# Editing a nanobody against a TetR family regulator

The target is a TetR family transcriptional regulator from Bacteroidota.

Target sequence: MARAKSFEQSEILVKAMELFWRKGYHATSVQDLVGHLGINRASLYHAFNGKEDLFFQAFDNYRKINKSVIMEALYSQPNTKDGIRNLFEAALKERQDRKGCFSVNLTAALMPGDERLQEALRDNQKAFEKIFFDYLKSGEVMGEFPRGKDLRAIASLLYTLYNGVQVISKIETAPSRQLAAVEQVLEFLEVE

Starting nanobody, numbered sequentially along the chain: EVQLLESGGGEVQPGGSLRLSCAASGFTGNTLRMSWYRQAPGKQREWVSVILDNGRTFYAESVKGRFTISRDNAKNTLYLQMSSLRAEDTAVYYCAKLVLPGGEMYAYWGQGTLVTVKP

Modelled complex:
Amino acid sequence: MARAKSFEQSEILVKAMELFWRKGYHATSVQDLVGHLGINRASLYHAFNGKEDLFFQAFDNYRKINKSVIMEALYSQPNTKDGIRNLFEAALKERQDRKGCFSVNLTAALMPGDERLQEALRDNQKAFEKIFFDYLKSGEVMGEFPRGKDLRAIASLLYTLYNGVQVISKIETAPSRQLAAVEQVLEFLEVE
Amino acid sequence: EVQLLESGGGEVQPGGSLRLSCAASGFTGNTLRMSWYRQAPGKQREWVSVILDNGRTFYAESVKGRFTISRDNAKNTLYLQMSSLRAEDTAVYYCAKLVLPGGEMYAYWGQGTLVTVKP
């Protein structure tokens, strides 16, 4: 697959991603983008084909970056439980600007008629649940916990919990209760 | 044929050193991680150390600072350098390799090599 973007477009895409992340799609105006990106309206249109296409390019960029971060958090640890714990600990510690998770924020703000966004978010959910499932499967084949668990259901549980922690992290100052919930899922993996 | 073959085990005095090797052959597909495990008589198999595909290493608390995992990708060989050995390190040591050939995930185990630390 050919890359369609220049280096300068990549930097602008990261800046756009950050603004959409903070303000959301609907609340971000073209004027906001022009001011934040340091490019004029004509350049925005010619380089990115307008706000909507810029947003989805920014979201695709976010998905690539986020997948890399999640994979590193999981697979950099010696076993499945440590990887899951590390991912959730990182999610709960990511509170310096309290902006939460981009995909979770978009999901919570989804409006009727946002069909293109709904499809992109559904695709992102499927990809994320697949990451959890594959990771759990790796633990099972390594003998880290008993076979026979419904790993697809547990992957869905982890995704749901991840969304919940990302929302709660915006208001939570002491994450011990949310970490305790993660530990309950990890304990379930070990039971017979 | 896919094989993992451990070697380098033996008898050693407390405080001594050994280097274990695990030669891998017959593998296709990407290696996700390689690990050392051990099983003492009458105990469950326990994790010792892991090296990830990006080269990062992690160790069980009981062996930190005494054991070093490494690998030589050109020789398809995993190593465990053990030093400051103690009686509780006596066990059969196994290597394991997690691979993803053709999109399916597999774990392979070696036959093990015995390490005995004399009392």

All structures and outcomes here are computed predictions, with none measured in an experiment.

## 1. What does p.Leu52Asn do in CDR2?

The modelled interaction gets weaker than that of the template, the best design so far. Binder Leu52 rests against target Tyr75, while the variant cannot be placed reliably. A polar amide probably suits that aromatic ring less well than a hydrocarbon does.

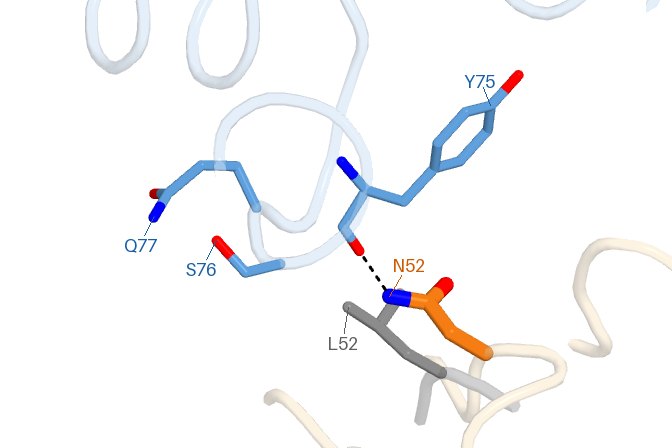
The p.Leu52Asn edit, with the old side chain gray, the new one orange, and target Tyr75, Ser76 and Gln77 blue. Each close-up shows one of several predicted models, with close polar atoms joined by dashes; some don't hold up in repeat predictions, and the text doesn't count them.

## 2. How do p.Leu52Tyr, p.Tyr106Leu and p.Ala107Leu fare together?

The variant comes out far behind in the prediction, without a dependable pose. In the template's CDR3, Tyr106 grazes target Val141, and Ala107 sits against target Val141 and Met142. Enlarging binder residues 52 and 107 may crowd the interface, but no single edit can be blamed.

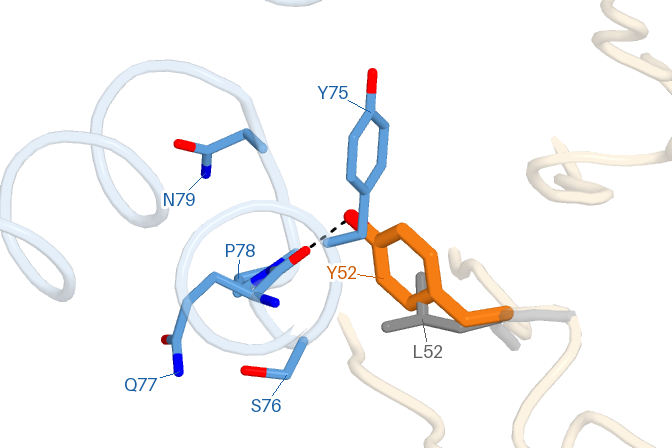
The p.Leu52Tyr edit beside target Tyr75 through Asn79.

## 3. What comes of p.Phe58Ile, p.Leu98Arg and p.Tyr106Asn?

Together they are predicted to be very damaging. In the template, CDR2 Phe58 lies on target Ser76, and CDR3 Leu98 on target Ser138 and Met142. The variant's placement is uncertain. Burying arginine's charge beside methionine could be costly, as could removing two aromatic rings.

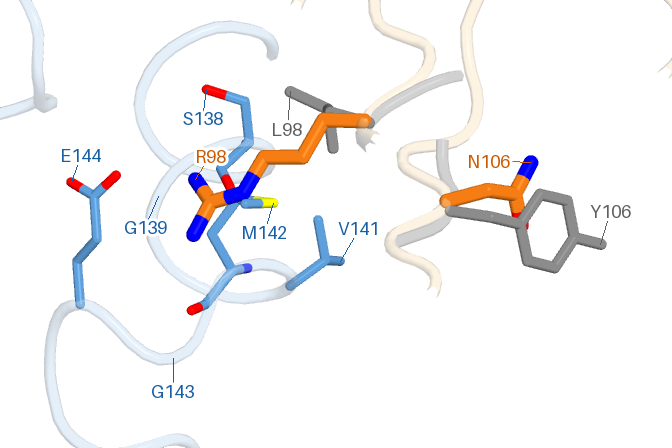
Edits p.Leu98Arg and p.Tyr106Asn, laid onto the template's pose near target Ser138, Val141 and Met142.

## 4. What happens with p.Leu52Trp?

It is inferior by the score, and no trustworthy pose emerges. Tryptophan could in principle stack on target Tyr75, but its broad, rigid rings may fit poorly where leucine sits.

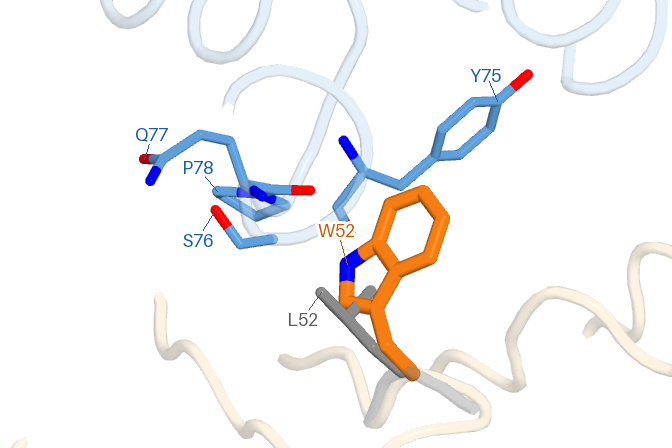
The p.Leu52Trp edit, laid onto the template's pose near target Tyr75 through Pro78.

## 5. What does p.Met105Leu do in CDR3?

The modelled interaction gets much weaker. Binder Met105 lies along target Lys137, Ser138 and Val141, on a helix, whereas the variant has no clear placement. Both side chains are hydrophobic, so methionine's flexible, unbranched reach is probably what matters.

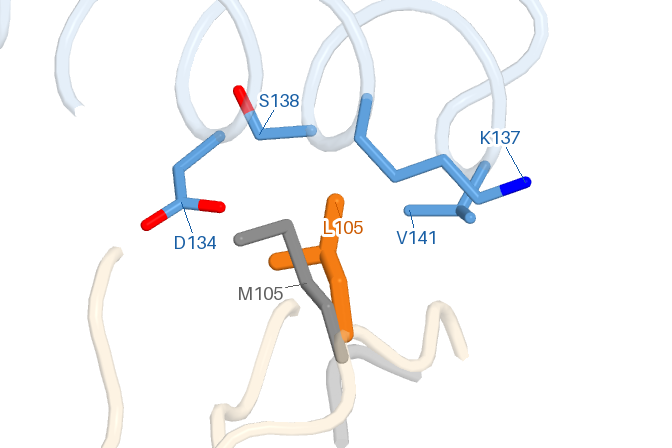
The p.Met105Leu edit, laid onto the template's pose near target Asp134, Lys137, Ser138 and Val141.

## 6. How does p.Ser35Thr fare in CDR1?

It comes out behind in the prediction. Binder Ser35 has no consistent contact with the target, and the variant's pose is unresolved, so contacts do not explain the cost of the extra methyl group.

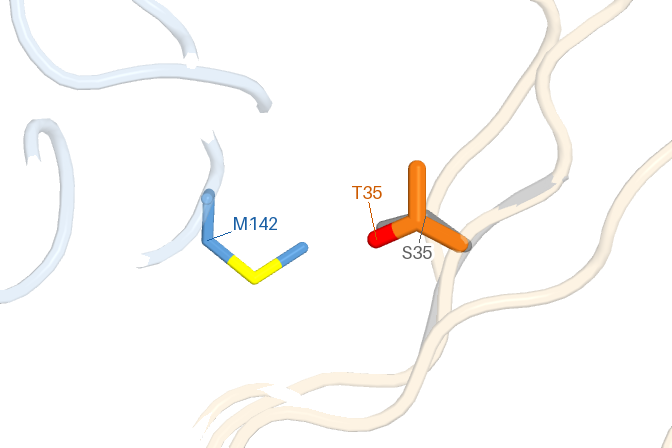
The p.Ser35Thr edit, laid onto the template's pose near target Met142.

## 7. What about p.Ser35Lys?

This edit is predicted to be very damaging, and it leaves the pose in doubt. Threonine and lysine are both larger than serine, which suggests limited room at binder position 35.

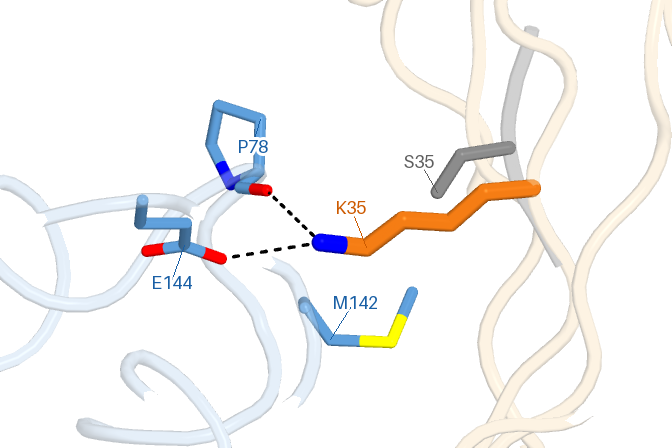
The p.Ser35Lys edit with target Pro78, Met142 and Glu144.

## 8. What is the effect of p.Leu52Met?

The modelled interaction gets weaker, with no reliable pose to inspect. Methionine keeps the position nonpolar, so leucine's contact with target Tyr75 seems to depend on shape too.

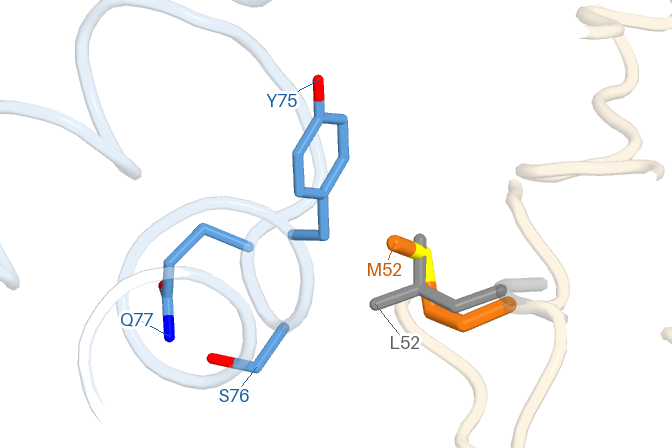
The p.Leu52Met edit beside target Tyr75, Ser76 and Gln77.

## 9. How does p.Leu52Lys compare?

It is far inferior by the score and cannot be placed with confidence. Lysine loses leucine's compact shape and may bring a charge against target Tyr75, where shedding water would be costly.

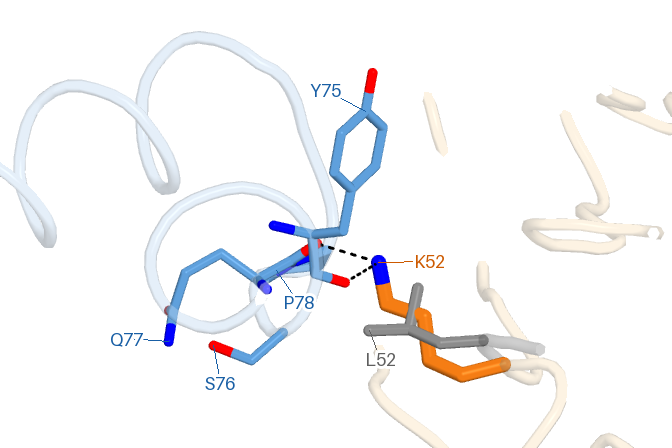
The p.Leu52Lys edit beside target Tyr75 through Pro78.

## 10. What does p.Gly29Ser do in CDR1?

It is predicted to be tolerated, finishing about level with the template. Neither glycine nor serine steadily touches the target, although the binder's pose moves. The edit is not kept, and the starting design remains the template.

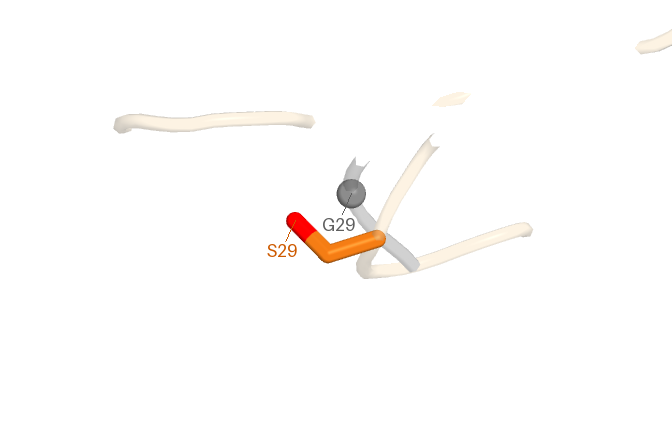
The p.Gly29Ser edit, with the old binder laid onto the new pose and no target residue near enough to draw.

## 11. What happens with p.Asn30Ser?

The variant comes out ahead in the prediction and becomes the template. This CDR1 side chain gets smaller and stays polar. It has no lasting target contact before or after, so contacts leave the gain unexplained.

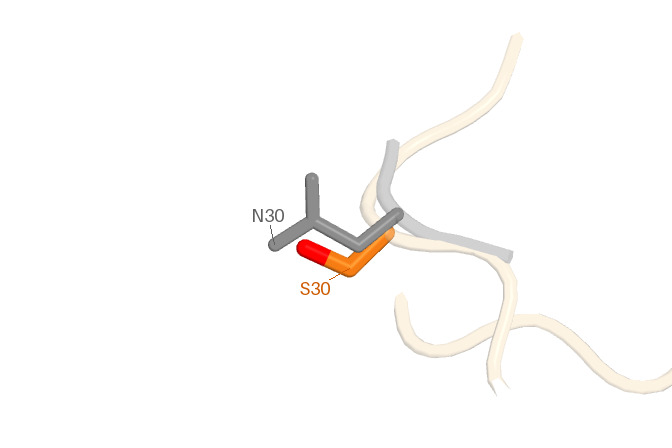
The p.Asn30Ser edit, with the old binder laid onto the new pose and no target residue in range.

## 12. How does p.Pro101Ile fare in CDR3?

The modelled interaction gets much stronger, and Ile101 joins Ser30 in the template. Neither proline nor isoleucine makes a steady target contact here. Proline restricts the backbone, so replacing it may let CDR3 settle more favorably, though the contacts cannot confirm this.

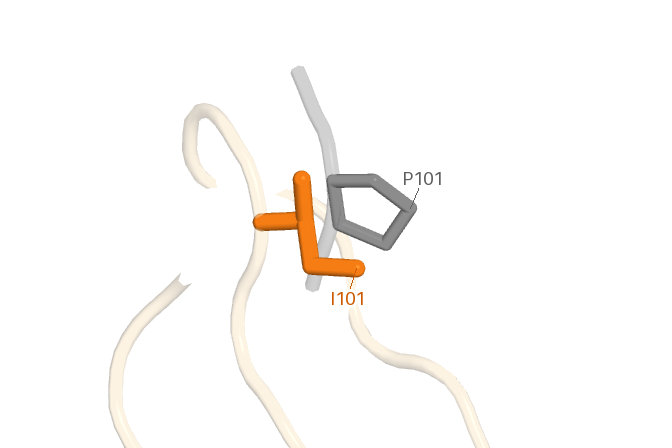
The p.Pro101Ile edit, with no target residue near enough to draw.

## 13. What comes of p.Leu52Thr, p.Leu98His and p.Leu100Lys?

The combination is inferior by the score. In the current template, Leu52 touches target Glu72, Tyr75 and Ser76, of which Thr52 keeps only Ser76. Binder His98 retains leucine's contacts with target Tyr75 and Met142, and hydrogen bonds to target Ser138 where leucine packed. Binder Leu100 only brushes target Asp134, while Lys100 rests on target Met71.

The pose moves, so that binder Tyr37 hydrogen bonds to target Glu144, and binder Val50 and Phe58 reach target Pro78. However, target Glu72 loses its salt bridge to binder Arg56 and its contact with binder Phe58, and binder Met105 leaves target Lys137. These losses apparently outweigh the new contacts.

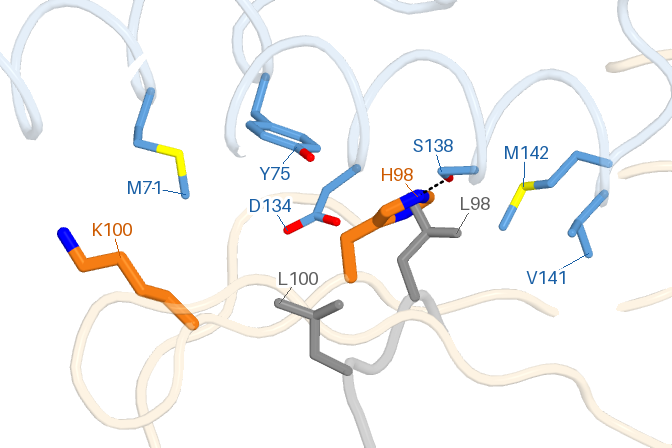
Edits p.Leu98His and p.Leu100Lys among target Met71, Tyr75, Asp134, Ser138 and Met142.

## 14. How do p.Leu32Arg, p.Arg33Val and p.Leu52Gln fare together?

They come out far behind in the prediction, with no credible pose. All three template residues lie against target Tyr75, and CDR1 Arg33 also hydrogen bonds to the backbone of target Tyr75 and Gln77. Valine's side chain cannot make those bonds, and two polar replacements for leucine probably strip nonpolar cover from the ring. Their separate effects are unknown.

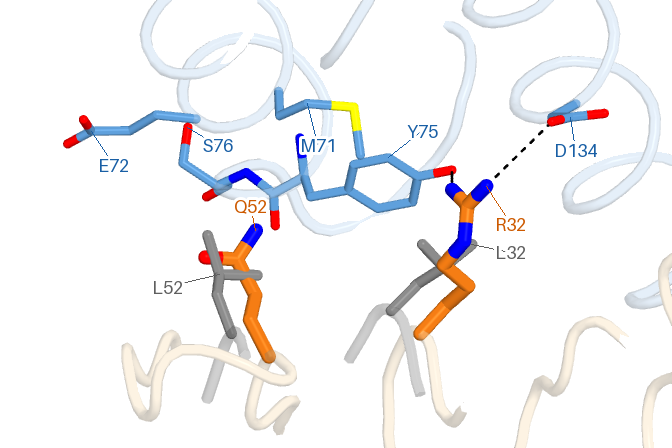
Edits p.Leu52Gln and p.Leu32Arg near target Met71, Glu72, Tyr75 and Ser76.

## 15. What is the effect of p.Leu52Phe?

It is predicted to be very damaging. Binder Phe52 still touches target Tyr75 but loses leucine's contacts with target Glu72 and Ser76. The pose changes, and binder Arg33 stops packing against target Tyr75. The larger, flat side chain seems to disturb the fit of its neighbors.

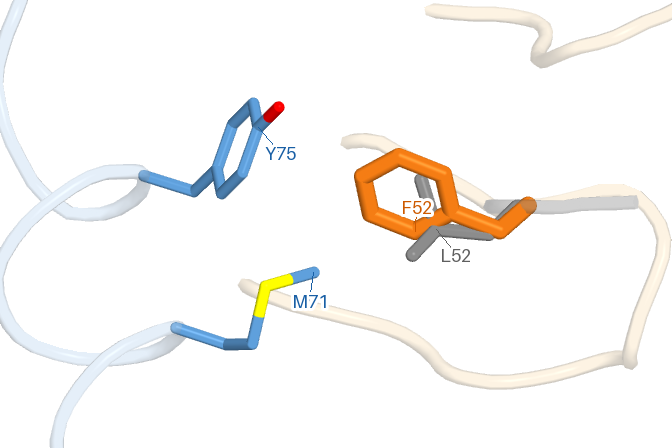
The p.Leu52Phe edit near target Met71 and Tyr75, with the old binder laid onto the new pose.

## 16. What happens with p.Arg33Tyr, p.Leu98Val and p.Gly103Asp?

The set is predicted to be advantageous, and all three edits enter the template. Binder Tyr33 gives up arginine's hydrogen bonds to the target backbone but lies against both Tyr75 and Ser138 of the target. The smaller binder Val98 releases those same two residues and keeps target Met142, which binder Ala96 now also touches. Binder Gly103 skims target Lys130 and Asp134, whereas Asp103 has no stable contact. Tyrosine may fill space that valine vacates, but no variant isolates any of these edits.

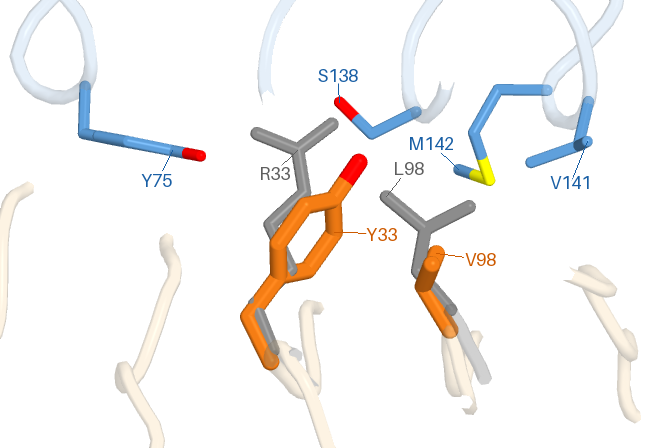
Edits p.Arg33Tyr and p.Leu98Val near target Tyr75, Ser138, Val141 and Met142, with the old binder laid onto the new pose.

## Which design leads overall?

Variant 16 is the best, far ahead of the start in the prediction and with a confidently modelled interface. It carries p.Asn30Ser, p.Arg33Tyr, p.Leu98Val, p.Pro101Ile and p.Gly103Asp.

Final sequence: EVQLLESGGGEVQPGGSLRLSCAASGFTGSTLYMSWYRQAPGKQREWVSVILDNGRTFYAESVKGRFTISRDNAKNTLYLQMSSLRAEDTAVYYCAKVVLIGDEMYAYWGQGTLVTVKP

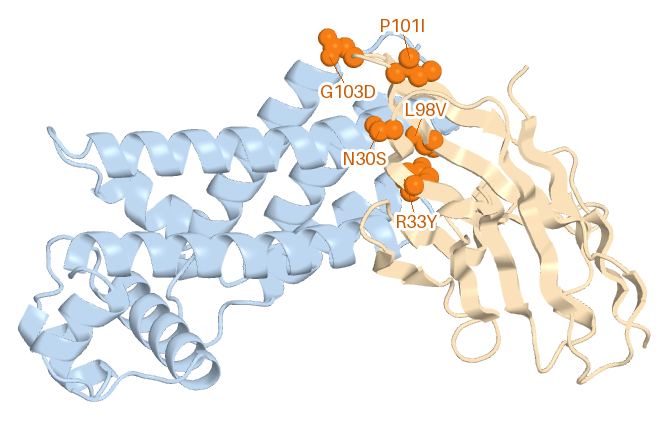
The whole final complex, with the target pale blue, the binder pale orange and side chains that differ from the start as orange spheres.

## What does this target want from a binder?

The predictions favor closely fitted, largely nonpolar packing on two helical patches. Around target Tyr75, they favor binder Leu52 together with the aromatic Tyr33 and Phe58. Binder Arg56 adds a salt bridge to target Glu72 and hydrogen bonds to target Ser68, while framework Trp47 covers target Ser76 through Pro78.

On the other patch, they favor a flexible methionine at binder position 105, spanning target Asp134, Lys137, Ser138 and Val141. Target Met142 is met by the binder's small Ala96, Val98 and Ala107 and its aromatic Tyr37 and Trp109. Away from direct contact, binder Ser30 and especially Ile101 are preferred.

The predictions argue against replacing binder Leu52, even with another hydrophobic residue, against enlarging binder Ser35, and against leucine at binder position 105. Arginine or histidine at binder position 98 and extra bulk at 107 are also suspect, though these appear only alongside other edits.